# Side-chain changes in a nanobody against an HPr domain-containing protein

Target, from Spirochaetota (possibly one domain of the protein): MVKGTARVTNTKGIHARPSAEIALFAKSVKSTIVLNYDGKTSNPINVLQTIVLEMFEGSEIEIVVTGEDEVEVLEKMKMLISKKYDFA

Starting nanobody: QVQLVESGGGLVQSGDSLRLSCTASGRTSSINDMGWYRQAPGKRRELVADIDRDGSTGYADSVKGRFTISRDNTKDTVYLQMNSLKPEDTAVYYCNALSQSEARFYWGKGTQVTVSS

Modelled complex:
Amino acid sequence: MVKGTARVTNTKGIHARPSAEIALFAKSVKSTIVLNYDGKTSNPINVLQTIVLEMFEGSEIEIVVTGEDEVEVLEKMKMLISKKYDFA
Amino acid sequence: QVQLVESGGGLVQSGDSLRLSCTASGRTSSINDMGWYRQAPGKRRELVADIDRDGSTGYADSVKGRFTISRDNTKDTVYLQMNSLKPEDTAVYYCNALSQSEARFYWGKGTQVTVSS
């Protein structure tokens, strides 16, 4: 089990489209992934659970990964949460 | 099965550039993400850059502005252009591909990049 944090940098936060991209990755791995923010928890495979976390720009998200590839999955999740999806 | 073959590593001086390449072969149709991780002695493997089939890229903060990842889908090849290299970039660089259908990471054997001061 490994834990890490990532800061949301996307101007509009982690809305439906970023949540769908995160879900696509999460479905592609065997590791178990848990996102924690503001007392709420999400399995990122579930787009709706992720949206209800209400991750805004500047949010600090805890990521917990358990599995054979947990280190690499954590690194990718950090990048996906901190990625910019909305361009001006 | 997928096989990844890296090339382009070596010994360079601080400020130099290198270009890594990695070609995937085998059952590549389910590969969406390709990219590069690196591991320095005594450190955990870290994600450097990746790129999906649509060309969407991600970079580690430590390499933004210096490294550029690109992908040629017709050759199943990913490239990492590394500019303004620093001694802290010294590591074994591993090509990585994620197979969506197998839920499996594939890895190259790694290529050594050594940057002397």
């Amino acid at each position: 089990m490994v834990k890490g944090t990532a800061r949301v940098t996307n101007t509009k936060g982690i809305h439906a489209r970023p949540s769908a991209e995160i879900a696509l990755f999460a479905k592609s791995v065997k590791s178990t992934i848990v996102l924690n923010y503001d007392g709420k928890t999400s399995n990122p495979i579930n787009v709706l659970q992720t949206i209800v976390l209400e991750m805004f720009e500047g949010s600090e998200i805890e990521i917990v990964v358990t599995g054979e590839d947990e280190v690499e999955v954590l690194e990718k999740m950090k990048m996906l949460i901190s990625k910019k999806y909305d361009f001006a | 099965q997928v096989q990844l073959v890296e090339s382009g590593g070596g010994l360079v001086q601080s400020g130099d550039s290198l270009r890594l390449s990695c070609t995937a072969s085998g059952r590549t149709s389910s590969i969406n993400d390709m990219g590069w991780y690196r591991q320095a002695p005594g450190k955990r493997r870290e994600l450097v850059a990746d790129i999906d089939r649509d060309g969407s890229t991600g970079y580690a903060d430590s390499v933004k502005g210096r490294f550029t990842i690109s992908r040629d889908n017709t050759k199943d090849t990913v490239y990492l252009q590394m500019n303004s290299l620093k001694p802290e970039d010294t590591a074994v660089y591993y090509c990585n591909a994620l197979s969506q259908s197998e839920a499996r990471f594939y890895w190259g054997k790694g290529t050594q990049v050594t940057v002397s001061s």

The site is largely helical, spanning target R17 to V29 and V71 to Y85. At the start, the binder's CDR3 rests on target F25, S28 and V29, its framework lies along target V71 to M79, and its D33 and D50 form salt bridges with target K76. Numbering is sequential along each chain, not by an antibody scheme.

All structures are computed, and every verdict on binding is a prediction from a modelled interface, not a measurement. Each candidate changes the parent, the best design so far, and is compared with it. Changes are carried forward only where stated.

## CDR1 and CDR3

With D33E installed, the nanobody is predicted to be an inferior binder. The longer CDR1 side chain keeps the salt bridge to target K76, but binder L98 loses its packing on target V29. Preserving the charge is not enough, perhaps because the extra methylene alters how the binder sits.

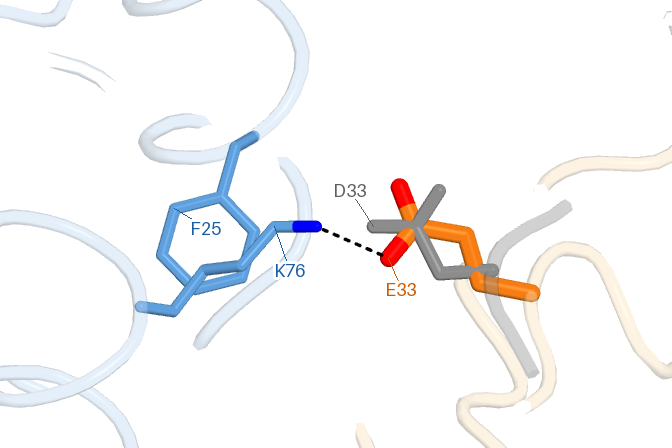
D33E with target F25 and K76; in close-ups the old side chain is gray, the new one orange and the target's residues blue. Dashes in these pictures mark polar contacts in a single prediction; a bond that most other predictions lack is treated as absent in the text.

Predicted affinity for D33I+L98Y+A103L declines steeply from the parent's, and the model cannot place the binder with confidence. The changes remove an acidic partner of target K76 and enlarge CDR3 side chains that lay against target F25, S28, V29 and K30. Lost charge pairing and crowding are both plausible, but cannot be separated.

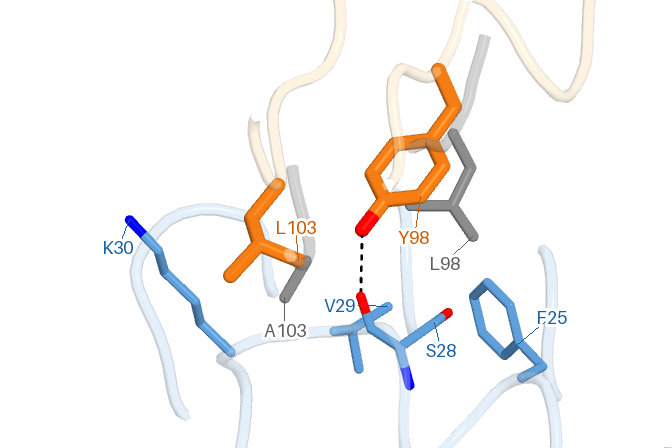
A103L and L98Y with target F25, S28, V29 and K30.

## The CDR2 edge

With T57I in place, the model has the binder outbinding the parent. Threonine and isoleucine at this CDR2 position both only graze target K83, so the contacts do not explain the gain. T57I is carried forward.

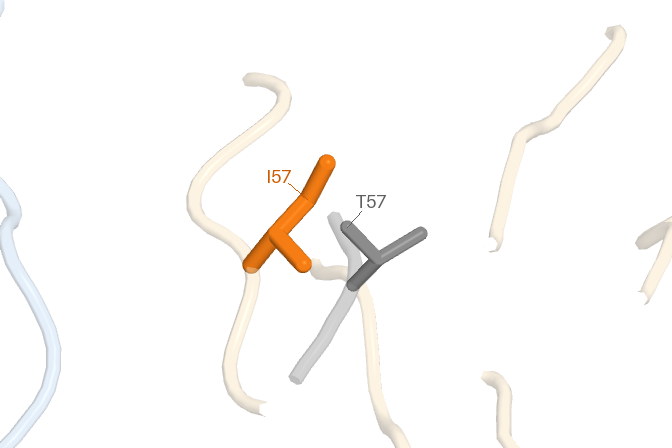
T57I, with no target residue close enough to draw.

D52S is expected to give an inferior binder. In CDR2, D52 forms salt bridges with target R17 and K83, although it also lies near the like-charged target E21. Serine holds no steady contact here, and binder L47 loses its backbone hydrogen bond to target E75. In this setting, the lost attractions seem to outweigh any relief from repulsion.

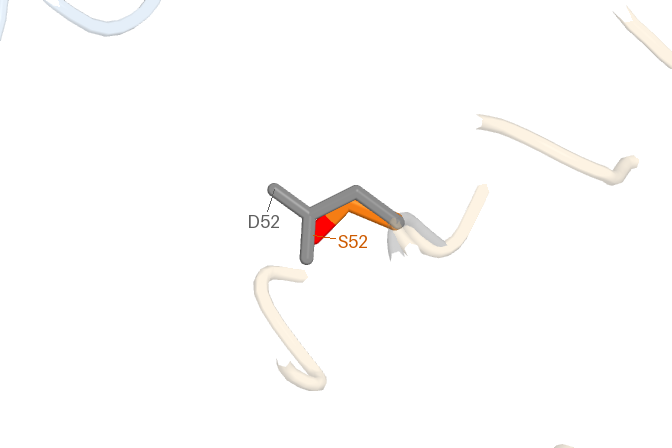
D52S, with the old binder laid onto the new pose and no target residue close enough to draw.

For Y59R, computed affinity falls below the parent's. This CDR2 residue trades an aromatic ring for a flexible, positive side chain, yet both merely brush target M79. The contacts offer no clear cause.

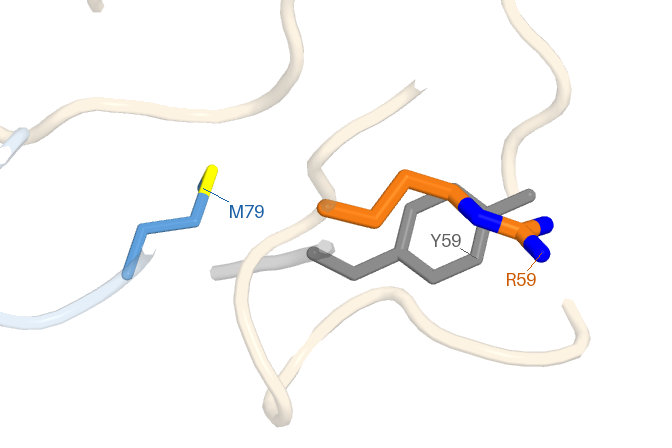
Y59R with target M79.

## CDR3 and the region around target K76

With S99M in place, the binder is predicted to underperform the parent by a wide margin. The CDR3 serine lightly touches target L24, whereas methionine finds no lasting partner. So small a contact hardly accounts for the loss, and an effect on loop shape is only a possibility.

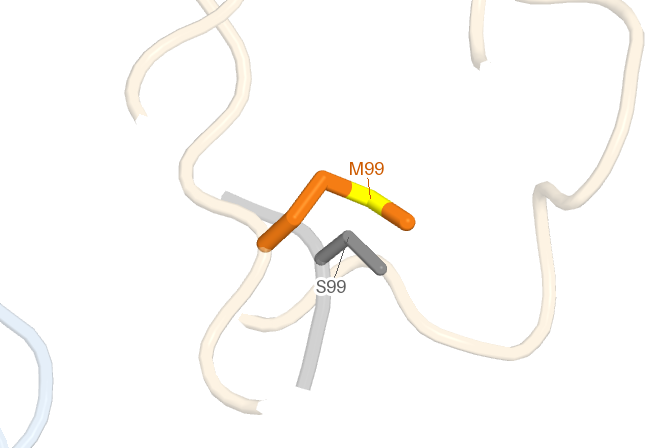
S99M, with the old binder laid onto the new pose and no target residue close enough to draw.

D33T+I57L+R104Y yields an inferior binder in the model. Threonine removes a like charge near target E21 but reduces the salt bridge with target K76 to a glancing contact. Position 57 in CDR2 and position 104 in CDR3 remain marginal, at target K83 and S28 respectively, while binder R45 gains a salt bridge with target E72. The lost K76 pairing is a plausible cause, though it is not isolated.

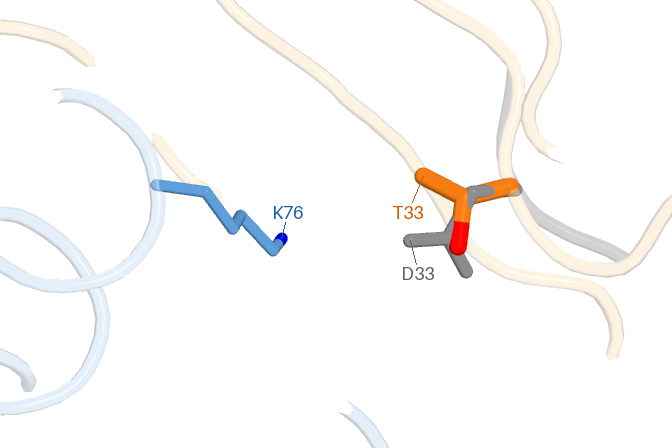
D33T with target K76, the old binder laid onto the new pose.

D50L brings a large decline in predicted affinity. The CDR2 aspartate pairs with target K76 and packs on target M79, whereas leucine lies against target E75 and the pose shifts. Binder D33 now packs on target K76, binder D52 forms a salt bridge with it, and binder R45 pairs with target E72.

The framework, however, loses Y37's hydrogen bond to the target E72 backbone, R44's packing on target V71 and L47's backbone hydrogen bond to target E75. This suggests that D50 helps set the position of the whole binding face.

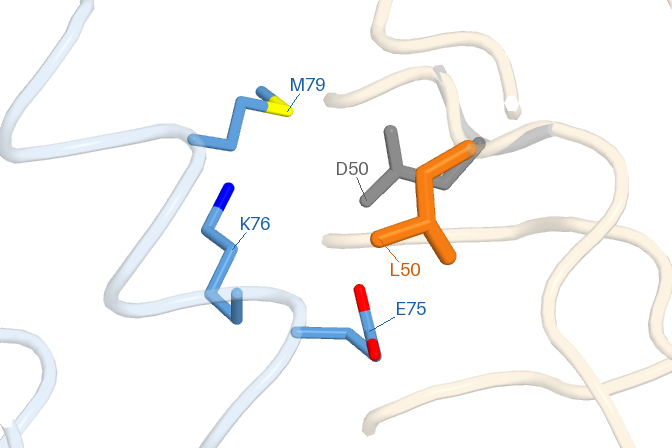
D50L with target E75, K76 and M79, the old binder laid onto the new pose.

## CDR2 and the helix bearing target E21 and F25

With D52V+A103S+F105L in place, the binder is expected to fall far short of the parent, and no reliable pose emerges. Valine cannot form D52's salt bridges to target R17 and K83. The other changes alter CDR3 residues that pack on target K27 and F25 in the parent. No single change can be blamed.

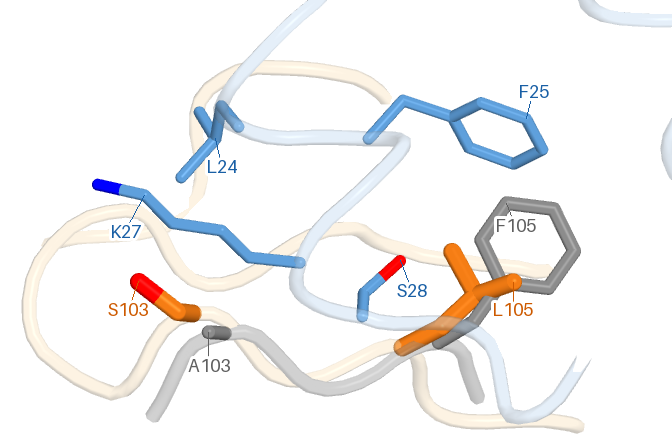
A103S and F105L with target L24, F25, K27 and S28.

With D52Y installed, the nanobody is predicted to be a roughly equivalent binder. Tyrosine gives up the salt bridges and the like-charge encounter with target E21, and packs on target L80 and K83 instead. Binder Y37 gains packing on target E75 and K76, and binder N96 hydrogen bonds to target K76, while binder F105 leaves target F25. The new contacts seem to offset the losses, so position 52 need not be charged. The parent is retained.

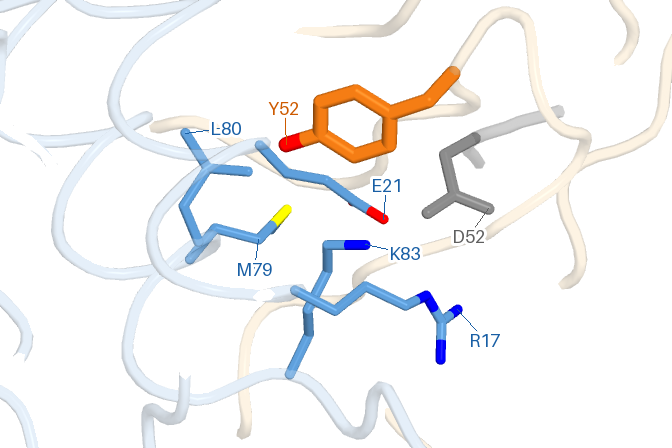
D52Y with target R17, E21, M79, L80 and K83.

Computed affinity for G58R drops sharply, and the binder's placement becomes uncertain. The CDR2 glycine sits at the edge of contact with target M79 and K83. Arginine probably lacks room there, and it would bring positive charge toward a lysine.

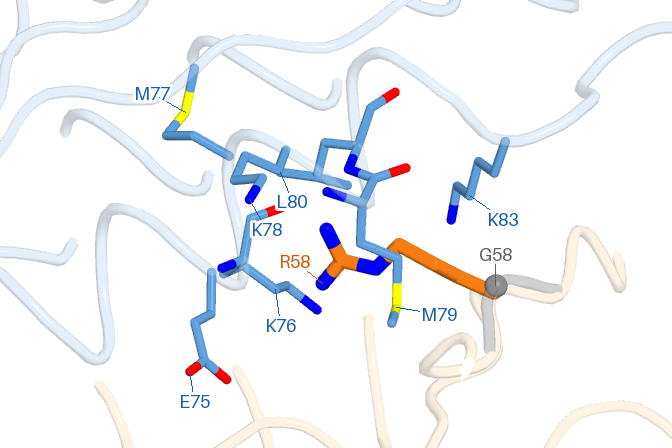
G58R with target E75, K76, M77, K78, M79, L80 and K83, the variant laid onto the earlier design's pose.

With N32S in place, the model has the binder underperforming the parent. The CDR1 asparagine hydrogen bonds to target E21 and packs on target L24, while serine keeps no steady contact. The shorter side chain probably cannot reach these partners.

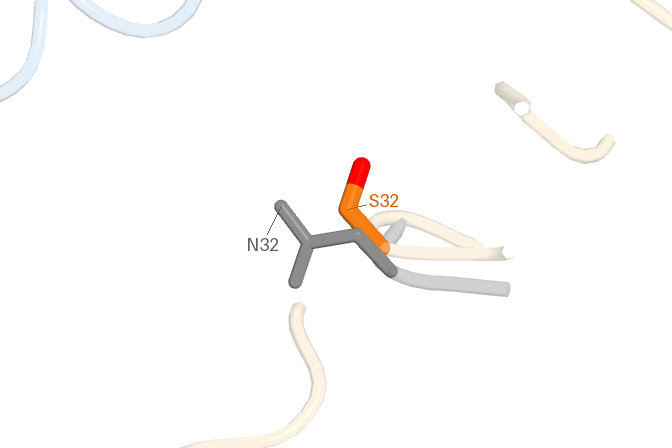
N32S, with the old binder laid onto the new pose and no target residue close enough to draw.

D52Y+G55R+G58S, all in CDR2, is expected to give an inferior binder. Tyrosine again packs on target L80 and K83, serine packs on target M79, and position 55 has no steady partner before or after. Binder Y37 gains packing on target E75, and binder R45 pairs with target E72. Since D52Y alone is about neutral, the glycine replacements or their combination with it are the likely cost, perhaps through backbone strain. The added contacts do not explain the decline.

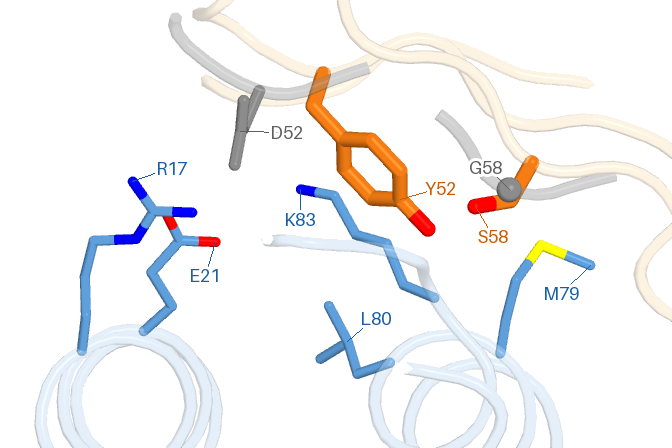
D52Y and G58S with target R17, E21, M79, L80 and K83.

For D52S+Y59R+F105L, predicted affinity improves on the parent's. S52 now hydrogen bonds to target E21 and K83, replacing the aspartate's salt bridges and its repulsion from E21. R59 still only brushes target M79. In CDR3, the phenylalanine's packing on target F25 gives way to light leucine contacts with target F25, S28 and V29. Binder R45 gains the salt bridge to target E72, while binder Y37 loses its hydrogen bond to that residue's backbone.

D52S and Y59R each lower predicted affinity alone, and F105L is not tested alone, so the gain belongs to the combination. All three changes are carried forward.

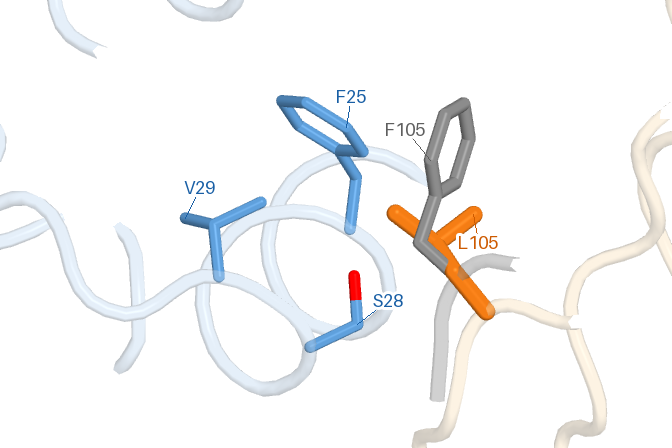
F105L with target F25, S28 and V29.

With R59Q in place, the binder is predicted to roughly match the parent. Glutamine grazes target M79 just as arginine does, which suggests that the positive charge contributes little here. R59 stays.

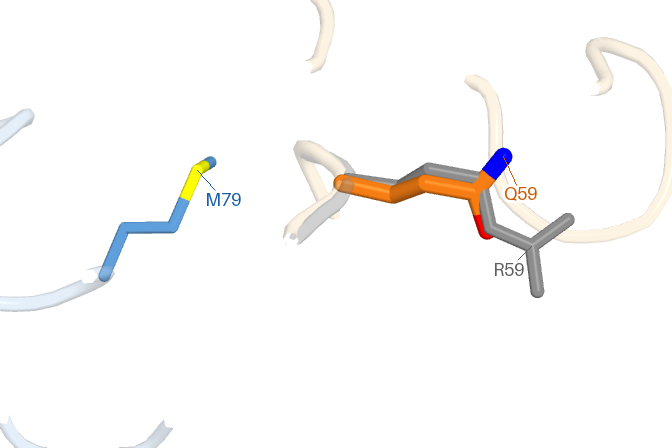
R59Q with target M79.

N32D is modelled as a far inferior binder, with no dependable pose. In this parent, N32 packs on target L24. Aspartate is similar in size but places negative charge near that nonpolar side chain and the acidic target E21. Together with N32S, this points to a need for both reach and neutrality.

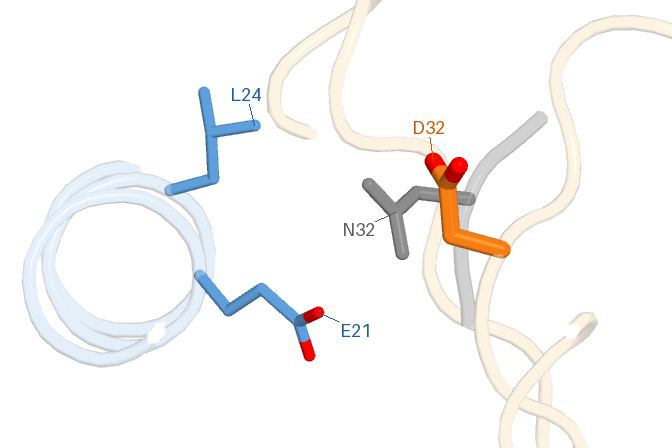
N32D with target E21 and L24.

Expected affinity for S52T+L98S+L105V falls far below the parent's, and the model settles on no trustworthy arrangement. Threonine adds a methyl group where serine hydrogen bonds to target E21 and K83. L98S removes a leucine packed on target L24 and F25, and L105V shortens its neighbor on that patch. Lost nonpolar cover is a reasonable explanation, but the changes are not separated.

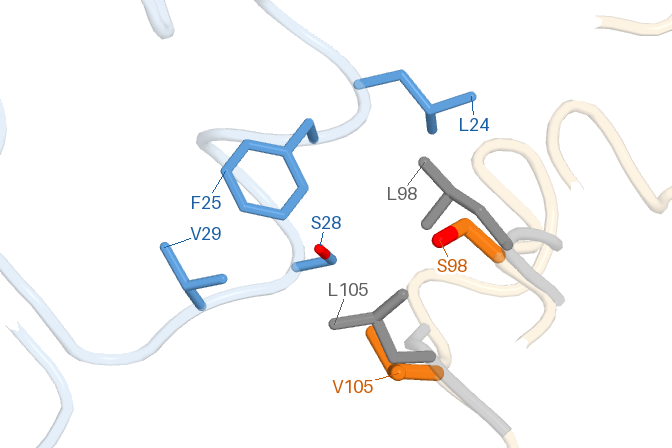
L105V and L98S with target L24, F25, S28 and V29, the variant laid onto the earlier design's pose.

## The resulting interface

The best design carries D52S+T57I+Y59R+F105L. It is predicted to bind far better than the starting nanobody, with moderate confidence in the modelled interface.

Final sequence: QVQLVESGGGLVQSGDSLRLSCTASGRTSSINDMGWYRQAPGKRRELVADISRDGSIGRADSVKGRFTISRDNTKDTVYLQMNSLKPEDTAVYYCNALSQSEARLYWGKGTQVTVSS

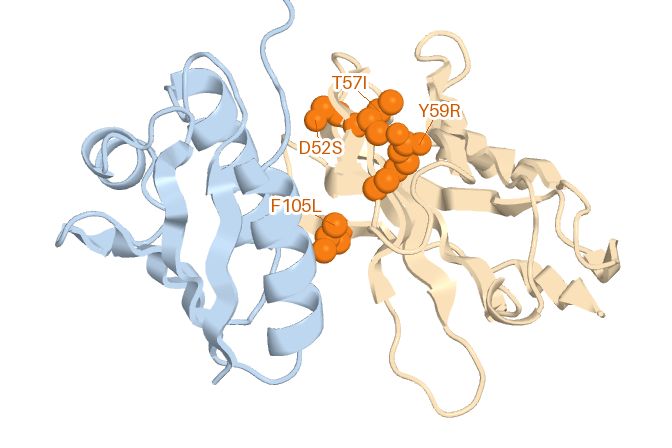
The whole final complex, with the target pale blue, the binder pale orange and side chains that differ from the start as orange spheres.

The predictions favor aspartates at binder positions 33 and 50, both paired with target K76, with D50 also reaching target K83 and M79. Beside them, framework Y37, R44, R45 and L47 cover target V71 to M79, including a salt bridge from R45 to target E72. These framework residues are never varied, so their importance is inferred from contacts alone.

Around target L24 and F25, the favored design presents a neutral asparagine at binder position 32 and leucine at 98, with Q100 on target L24 and A103 on target K27. The mixed charges of target R17, E21 and K83 allow more than one solution at binder position 52. Aspartate and tyrosine perform about equally, and hydrogen-bonding serine is favored only in the company of Y59R+F105L. Binder D54 pairs with target R17, and binder S56 meets target K83 and the K84 backbone. Isoleucine is preferred to threonine at binder position 57 for reasons the contacts leave open.

The predictions argue against lengthening or neutralizing binder D33, making position 50 hydrophobic, shortening N32 or making it acidic, and placing arginine at 58 or methionine at 99. Changes that fare poorly alone can still be favored together, so each is best judged in the design that will carry it.